# A nanobody against ribosomal protein eL22-like

The target, ribosomal protein eL22-like from jawed vertebrates: MAPKKDKKPKKSTWKFNLDLTHAVEDGIFDSGNFEQFLREKVKVNGKTGNLGNVVHIERFKNKIIVVSEKQFSKRYLKYLTKKYLKKNNLRDWLRVVASDKETYELRYFQISQDEDESESED

The starting nanobody (VHH): QLQLVESGGGLVQAGGSMRLSCAASRNVRDYVTGWHRQAPGKQRELVAKILGIFPNYADSVKGRFTISRDNTKNTVYLQMNSLKVEDTAVYYCAARRPGRYPYYWGQGTQVTVSS

This is the structural model for those sequences.
Amino acid sequence: MAPKKDKKPKKSTWKFNLDLTHAVEDGIFDSGNFEQFLREKVKVNGKTGNLGNVVHIERFKNKIIVVSEKQFSKRYLKYLTKKYLKKNNLRDWLRVVASDKETYELRYFQISQDEDESESED
Amino acid sequence: QLQLVESGGGLVQAGGSMRLSCAASRNVRDYVTGWHRQAPGKQRELVAKILGIFPNYADSVKGRFTISRDNTKNTVYLQMNSLKVEDTAVYYCAARRPGRYPYYWGQGTQVTVSS
Repeated sequence: MAPKKDKKPKKSTWKFNLDLTHAVEDGIFDSGNFEQFLREKVKVNGKTGNLGNVVHIERFKNKIIVVSEKQFSKRYLKYLTKKYLKKNNLRDWLRVVASDKETYELRYFQISQDEDESESED
Repeated sequence: QLQLVESGGGLVQAGGSMRLSCAASRNVRDYVTGWHRQAPGKQRELVAKILGIFPNYADSVKGRFTISRDNTKNTVYLQMNSLKVEDTAVYYCAARRPGRYPYYWGQGTQVTVSS
């Protein structure tokens, strides 16, 4: 038999969005700085700064779009986003909330309510 | 209802300094607060705004103007240094909830910078 061709695993594309609109419009969130943070922090094959053609990150109108050729979880994006909020003193103002299956958004805490900031992320 | 009252405007020589104050009728700790200005025949433009510890400035005033806020006095300040004739305008205090909410506006205070 000629060299056996194994069937390749079916390739999947993973796409997620972060909607930064309100925070950018209010002047407390720098979407360009955040895009750069993601480019630097996303790991591919255990290494940061290794996006290549595997992970594509783009910024369009106060949204960040992440497209990956390798397994990339929505929770990983949330983790990185929360890390950014902490580094930039934004945890008091913003939380990361799922708005649909492929999208997170940054929402403000309601100041008149005593809510745990870790609630409702799922 | 939120009411905003500006004070501190007037006439000043170019190169001089002036401080505007905006008294709010209630706590504005959680509002985007700031200053806009409108010169005759021009559109109203953002000068500076602040939410929490995060100020934002128009390019034309960076390095010369400083916005600050005293939440114990419900007051927003605009310190204007190195004033230029082109800074002449009616200055309006503005406040809104974060997000896509309408602004509340003050009545405005005239700032005139003479050469």

The site on the target brings together His22, the stretch from Glu25 to Ile28, loop residues from Asn89 to Trp93, and Tyr108, Phe109 and Ile111, followed by the acidic Asp116 and Glu119. The binder meets it with its loops CDR1, CDR2 and CDR3. Numbering is sequential along each chain, not by an antibody scheme, and every substitution is in the binder.

All structures here, and all verdicts on whether binding rises, falls or holds, are computed rather than measured. Each step starts from the best design so far, and its substitutions are carried forward only where stated.

## Contacts from CDR2 and CDR1

Binder Asn56 only grazes target Gly27. With Asn56→Leu, does the binder become less sticky?

Yes, it is predicted to be less sticky. The variant has no reliable modelled pose, so contacts cannot explain the loss.

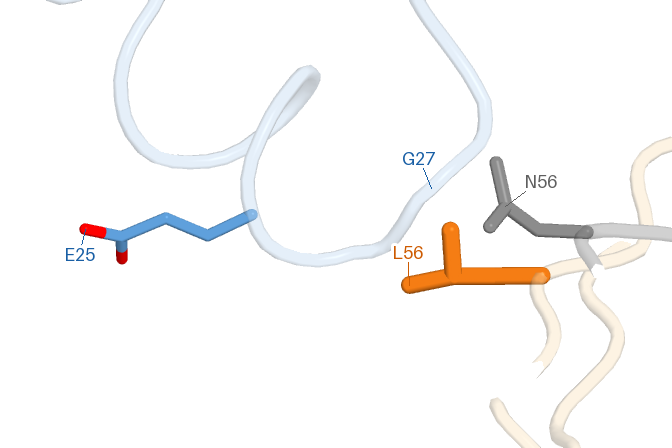
Asn56→Leu near target Glu25 and Gly27, with the old side chain gray, the new one orange and target residues blue. Here and below, any dashes link polar atoms that lie close in one sampled model; the text counts only contacts that most of the models share.

Binder Asp30 rests against target Ile111. How would Asp30→Arg change engagement with the target?

It strengthens predicted engagement and is carried forward. Arg30 keeps the contact with target Ile111, lies against Trp93 and hydrogen-bonds to the Asp92 backbone. Arginine probably suits this spot because its long side chain can cover nonpolar surface while its tip donates a hydrogen bond.

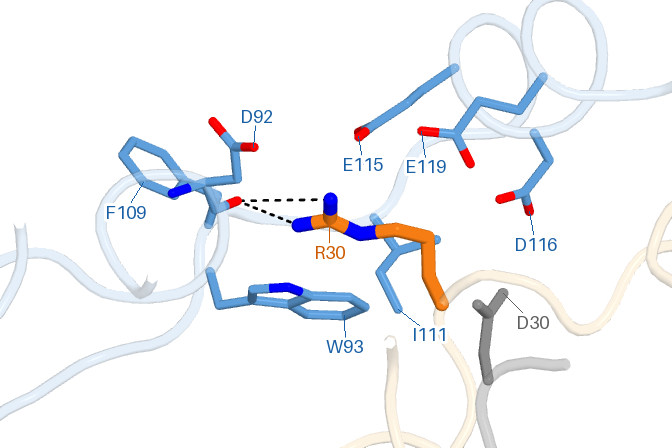
Asp30→Arg with target Asp92, Trp93 and Ile111.

## The loops facing target Asp26 and Trp93

Binder Arg96 forms a salt bridge with target Asp26, while Pro102 makes no lasting contact. Does Arg96→Lys with Pro102→Asp improve on the best design so far?

Yes, predicted binding improves, and both are kept. Lys96 retains the bridge, and the binder shifts: its Tyr101 now meets target His22 and hydrogen-bonds to Glu25, while its Arg100 lets go of both. Binder Arg30 also loses its backbone bond. The new seating may explain the gain, but neither substitution can be credited alone.

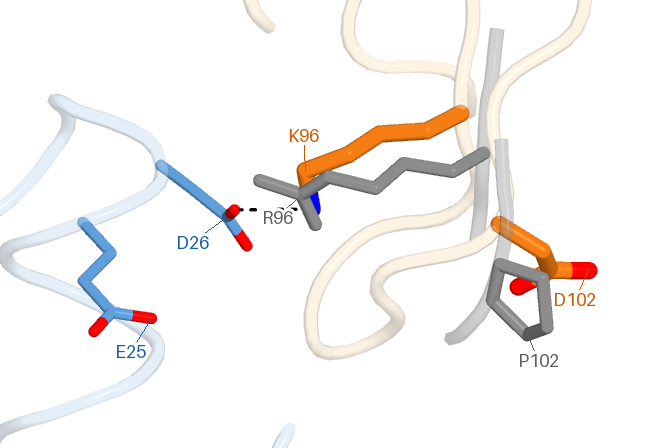
Arg96→Lys and Pro102→Asp with target Glu25 and Asp26.

In the binder, Arg29 brushes target Trp93, Tyr31 has no stable partner, and Pro98 sits against target Tyr108. Where does a variant with Arg29→Tyr, Tyr31→His and Pro98→Ala land relative to the best design so far?

Above it in predicted binding, and all are carried forward. Tyr29 and binder Phe54 now lean on target Trp93, Ala98 still meets target Tyr108, and binder Arg30 regains its bond to the target Asp92 backbone. Fuller coverage of the tryptophan is a plausible reason, though the individual contributions are unknown.

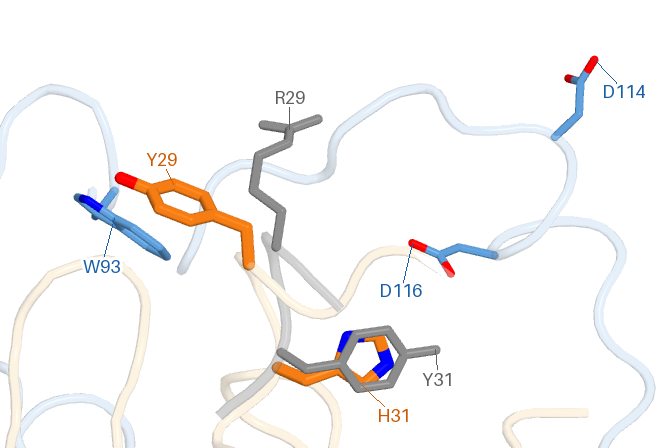
Arg29→Tyr and Tyr31→His with target Trp93, Asp114 and Asp116.

Binder Arg30 engages target Asp92, Trp93 and Ile111; binder Lys96 pairs with target Asp26; and binder Arg100 is now free. With Arg30→Asn, Lys96→Arg and Arg100→Ser, does the binder lose stickiness?

Yes, it is expected to be less sticky. Arg96 keeps the salt bridge, but Asn30 only skims target Trp93, and binder Tyr101 loses a hydrogen bond to target His22. Asparagine's short reach is a likely cause, although this step does not isolate it.

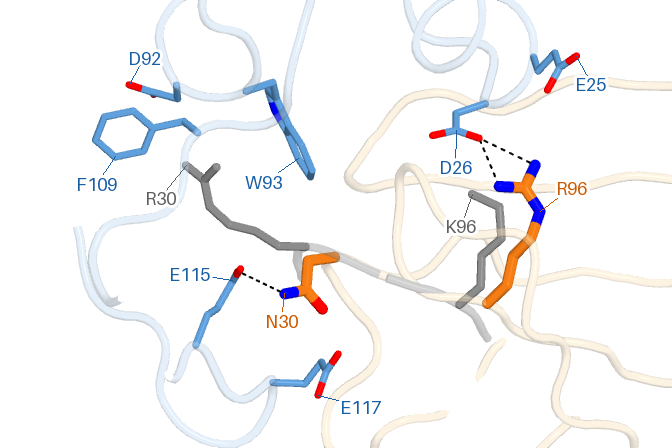
Arg30→Asn and Lys96→Arg with target Asp26, Asp92 and Trp93.

Binder Arg26 makes glancing contact with target Asp116. What would Arg26→Lys do to engagement?

Predicted engagement is about unchanged, and Arg26 stays. Lys26 has no persistent contact, suggesting that the original touch contributes little.

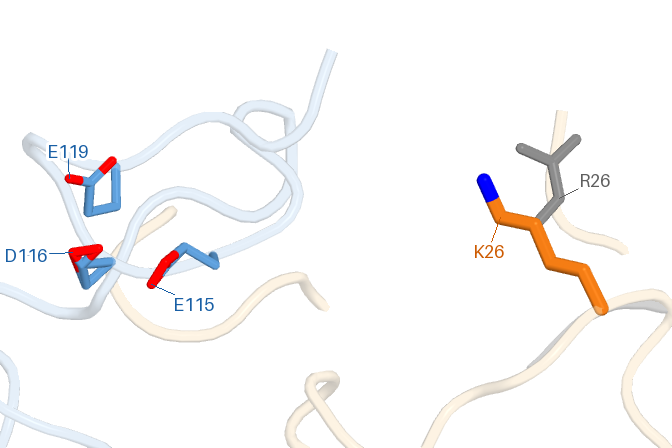
Arg26→Lys with target Glu115, Asp116 and Glu119.

## Around target Trp93 and Tyr108

Binder Leu51 nestles against target Ile28, Trp93 and Tyr108. Compared with the best design so far, does Leu51→His improve binding?

No, predicted binding declines sharply. His51 touches the same residues, but binder Phe54 loses target Trp93. A flat, polar ring probably fits this hydrophobic patch less well than leucine does: having the same neighbours need not mean suiting them.

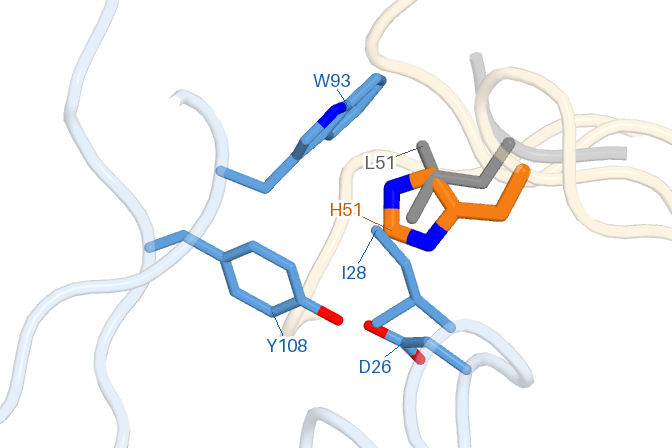
Leu51→His with target Ile28, Trp93 and Tyr108.

Binder Arg30 bonds to the target Asp92 backbone and covers Trp93 and Ile111, while binder Tyr101 hydrogen-bonds to target His22 and Glu25. Where does Arg30→Phe with Tyr101→Ser land?

Below the best design so far, by prediction. Phe30 preserves the nonpolar contacts but not the backbone bond, and Ser101 has no regular contact. Lost hydrogen bonds at either position could be responsible.

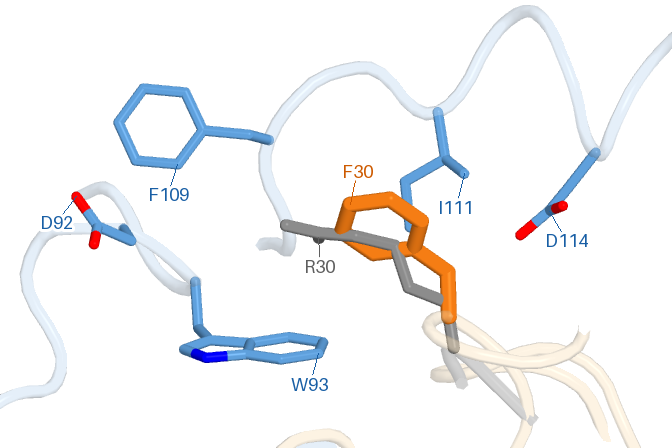
Arg30→Phe with target Asp92, Trp93 and Ile111.

Binder Asn56 now lies against target Gly27, and binder Ala98 against target Tyr108. Do Asn56→Trp and Ala98→Tyr make the binder less sticky?

Yes, far less sticky in the prediction. Tyr98 reaches target Trp93 and Tyr108 and bonds to the Phe109 backbone, but Trp56 finds no stable partner. Binder Arg30 and Tyr101 lose their bonds to target Asp92 and His22, respectively. Added bulk at either position may disturb more than it contributes.

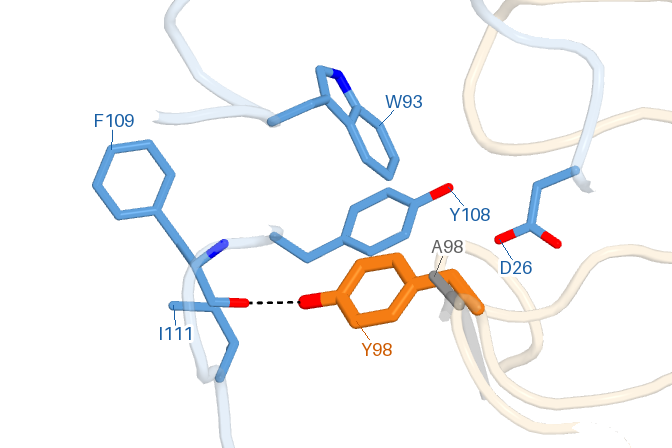
Ala98→Tyr with target Trp93, Tyr108 and Phe109.

Binder His31 has no lasting contact, whereas Leu51 meets target Ile28, Trp93 and Tyr108. How would His31→Ile with Leu51→Pro change engagement?

It greatly weakens predicted engagement, and no dependable pose emerges. Proline may both remove leucine's hydrophobic reach and distort the backbone, though a cost from Ile31 cannot be excluded.

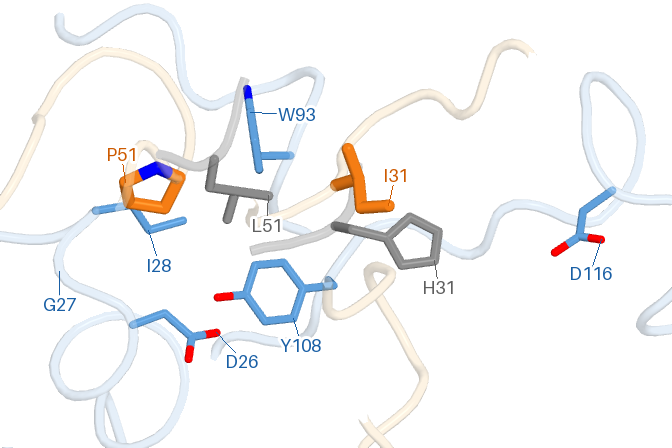
Leu51→Pro and His31→Ile with target Ile28, Trp93, Tyr108 and Asp116.

Binder Val28 and Asp102 make no consistent contacts, while Arg30 engages target Asp92, Trp93 and Ile111. Does the version with Val28→Ile, Arg30→Asp and Asp102→Pro bind better than the best design so far?

No, computed binding declines. Asp30 touches target Ile111 and bonds to Ser112, but gives up Asp92 and Trp93. Binder Tyr29 gains target Ile111, and binder Tyr101 loses its bond to target His22. The decline fits the earlier advantage of arginine over aspartate, although the other substitutions may contribute.

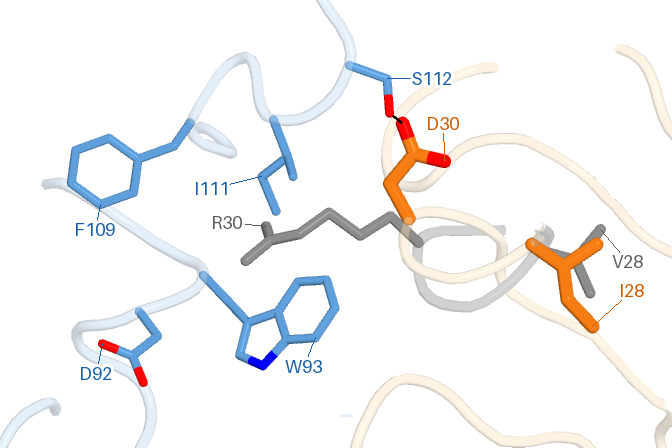
Arg30→Asp and Val28→Ile with target Asp92, Trp93, Ile111 and Ser112.

## CDR3 and the target's acidic residues

Binder Tyr104 hydrogen-bonds to target Glu119. Where does Tyr104→Arg land relative to the best design so far?

On par in predicted binding, so Tyr104 stays. Arg104 forms no lasting contact, despite its positive charge, and binder Tyr101 loses its bond to target His22. Neither lost hydrogen bond appears essential.

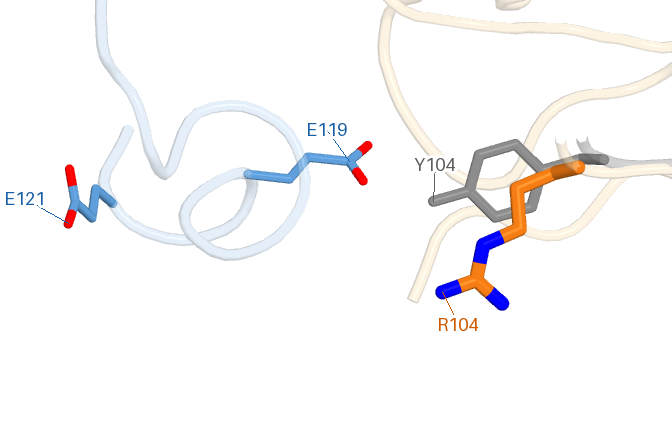
Tyr104→Arg with target Glu119 and Glu121.

Binder Lys96 makes a salt bridge with target Asp26. With Lys96→Arg alone, is the binder less sticky?

No, it is modelled as about equally sticky, and Lys96 stays. Arg96 makes the same bridge, so either positive side chain seems adequate. This hints that the earlier paired gain owes something to binder Asp102, though that residue has no direct contact to explain it.

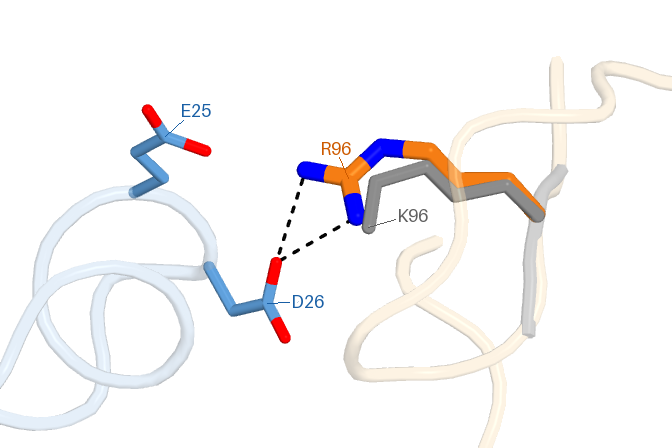
Lys96→Arg with target Glu25 and Asp26.

Binder Arg30 holds target Asp92, Trp93 and Ile111; binder Lys96 pairs with target Asp26; and binder Tyr101 bonds to target His22 and Glu25. How would Arg30→Phe, Lys96→Arg and Tyr101→Ser affect engagement?

They weaken predicted engagement. The binder repositions, with Phe30 touching only target Trp93 and Ser101 disengaged. Arg96 keeps its bridge and adds a bond to the target Glu25 backbone, and binder Leu51 gains target Asp26. These additions apparently cannot offset the losses at positions 30 and 101.

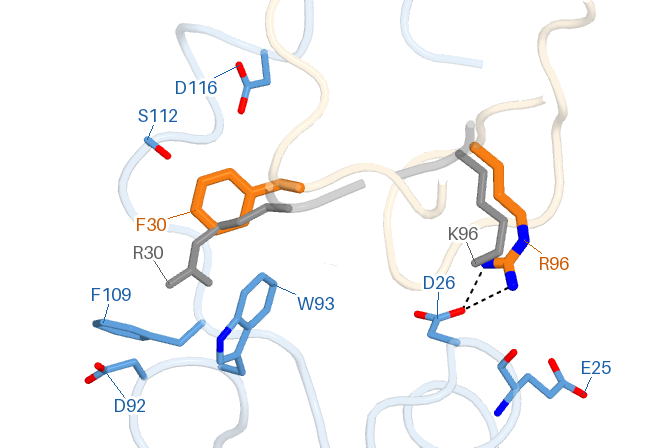
Arg30→Phe and Lys96→Arg with target Glu25, Asp26, Asp92 and Trp93.

Binder Arg30 again starts against target Asp92, Trp93 and Ile111, and binder Tyr101 against target His22 and Glu25. Is binding improved by Arg30→Ser with Tyr101→Arg?

No, it is predicted to decline. Ser30 retains only target Ile111, while Arg101 forms a salt bridge with target Glu25 but leaves His22. The new charge pair seems not to repay the lost packing and hydrogen bonds.

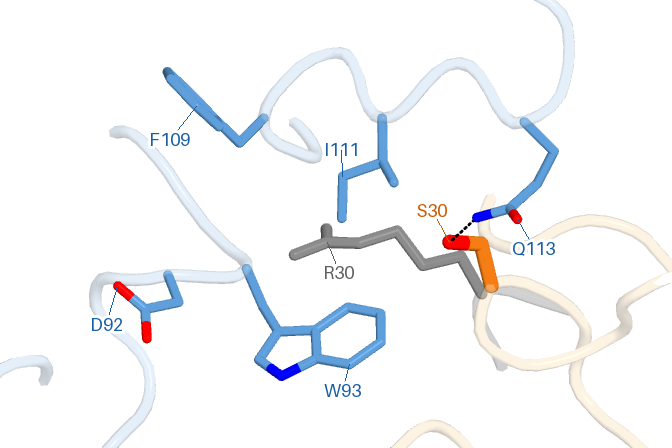
Arg30→Ser with target Asp92, Trp93 and Ile111.

## Along target Glu25 to Ile28

Binder Leu51 contacts target Ile28, Trp93 and Tyr108, and binder Phe54 contacts target Ile28, Leu90 and Trp93. Where does Leu51→Asn with Phe54→Met land?

Far below the best design so far in predicted binding. Asn51 touches target Ile28 and bonds to the Asp26 and Gly27 backbones, while Met54 merely grazes target Gly27 and Ile28. Binder Ile53 moves onto target Ile28 and Trp93. Even so, the new contacts probably cannot replace the original hydrophobic fit.

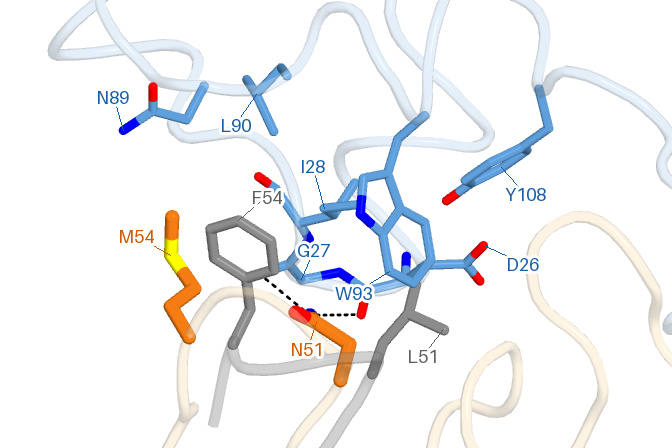
Leu51→Asn and Phe54→Met with target Asp26, Gly27, Ile28, Leu90 and Trp93.

Binder Lys96 pairs its charge with target Asp26. Does Lys96→Tyr leave the binder less sticky?

Yes, predicted stickiness drops. Tyr96 rests on target Asp26 and hydrogen-bonds to it, while binder Phe54 loses target Trp93. Since lysine and arginine fare alike, positive charge is probably what matters, though the ring's bulk may also interfere.

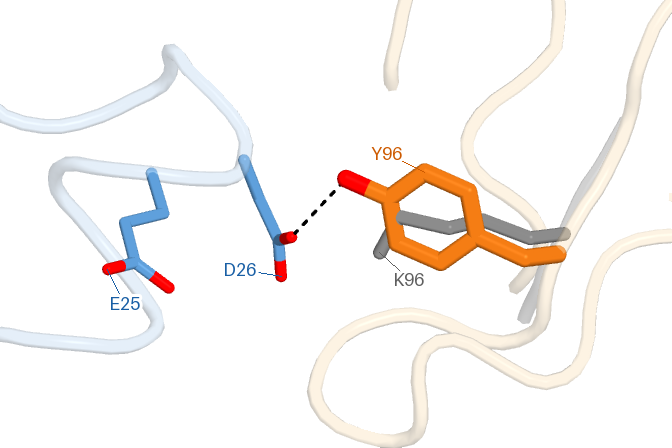
Lys96→Tyr with target Glu25 and Asp26.

Binder Lys49 bonds to the target Glu25 backbone, and binder Leu51 sits among target Ile28, Trp93 and Tyr108. What would Lys49→Ser with Leu51→Gly do to engagement?

Computed engagement weakens greatly, with no trustworthy pose to inspect. Removing the leucine side chain plausibly leaves the hydrophobic patch uncovered, and shortening residue 49 may add to the cost.

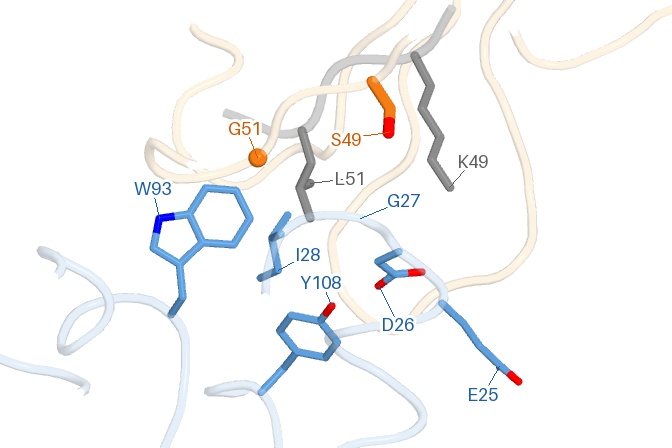
Leu51→Gly and Lys49→Ser with target Glu25, Ile28, Trp93 and Tyr108.

Binder Arg30 spans target Asp92, Trp93 and Ile111, and the backbone of binder Gly99 bonds to target Asp26. Does Arg30→Asn with Gly99→Tyr improve on the best design so far?

No, predicted binding falls steeply. Asn30 scarcely reaches target Trp93. Tyr99 keeps the backbone bond and meets target His22 and Tyr108, while binder Tyr101 loses its bond to that histidine. The drop exceeds that of the earlier Asn30 combination, suggesting a cost to replacing glycine, though neither step isolates it.

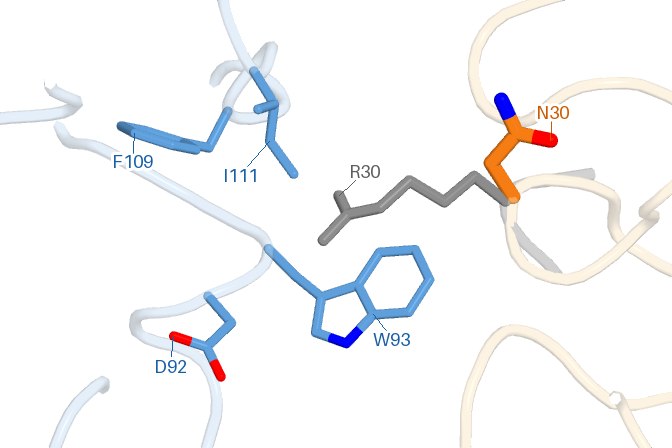
Arg30→Asn with target Asp92, Trp93 and Ile111.

## The whole interface

The best design overall: QLQLVESGGGLVQAGGSMRLSCAASRNVYRHVTGWHRQAPGKQRELVAKILGIFPNYADSVKGRFTISRDNTKNTVYLQMNSLKVEDTAVYYCAAKRAGRYDYYWGQGTQVTVSS

It carries Arg29→Tyr, Asp30→Arg, Tyr31→His, Arg96→Lys, Pro98→Ala and Pro102→Asp. It is predicted to bind far better than the starting nanobody, and its interface is modelled with confidence.

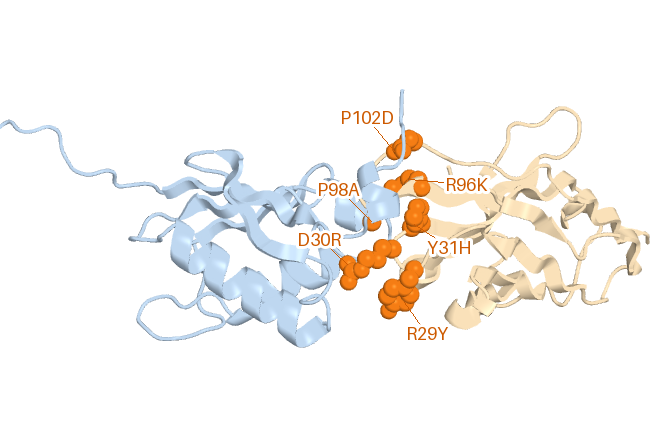
The final complex, with the target pale blue, the binder pale orange and side chains that differ from the start as orange spheres.

## What this target wants from a binder

The predictions favor hydrophobic cover for target Ile28, Leu90, Trp93 and Tyr108, supplied by binder Leu51 and Phe54 with Tyr29 and Ala98 alongside. Every variant lacking Leu51 fares far worse, although only histidine is tested alone.

Around that patch, they favor arginine at binder position 30, which combines packing with a bond to the target Asp92 backbone, and lysine or arginine at 96 to pair with target Asp26. Binder Tyr101 appears to suit target His22 and Glu25, though the evidence comes from combined substitutions. Binder positions 26 and 104 tolerate the replacements tried.

The predictions argue against polar or very small residues or proline at binder position 51, short side chains at 30 and a neutral ring at 96. Less certainly, they disfavor large hydrophobic or aromatic residues at 56, 98 and 99, even where these add contacts.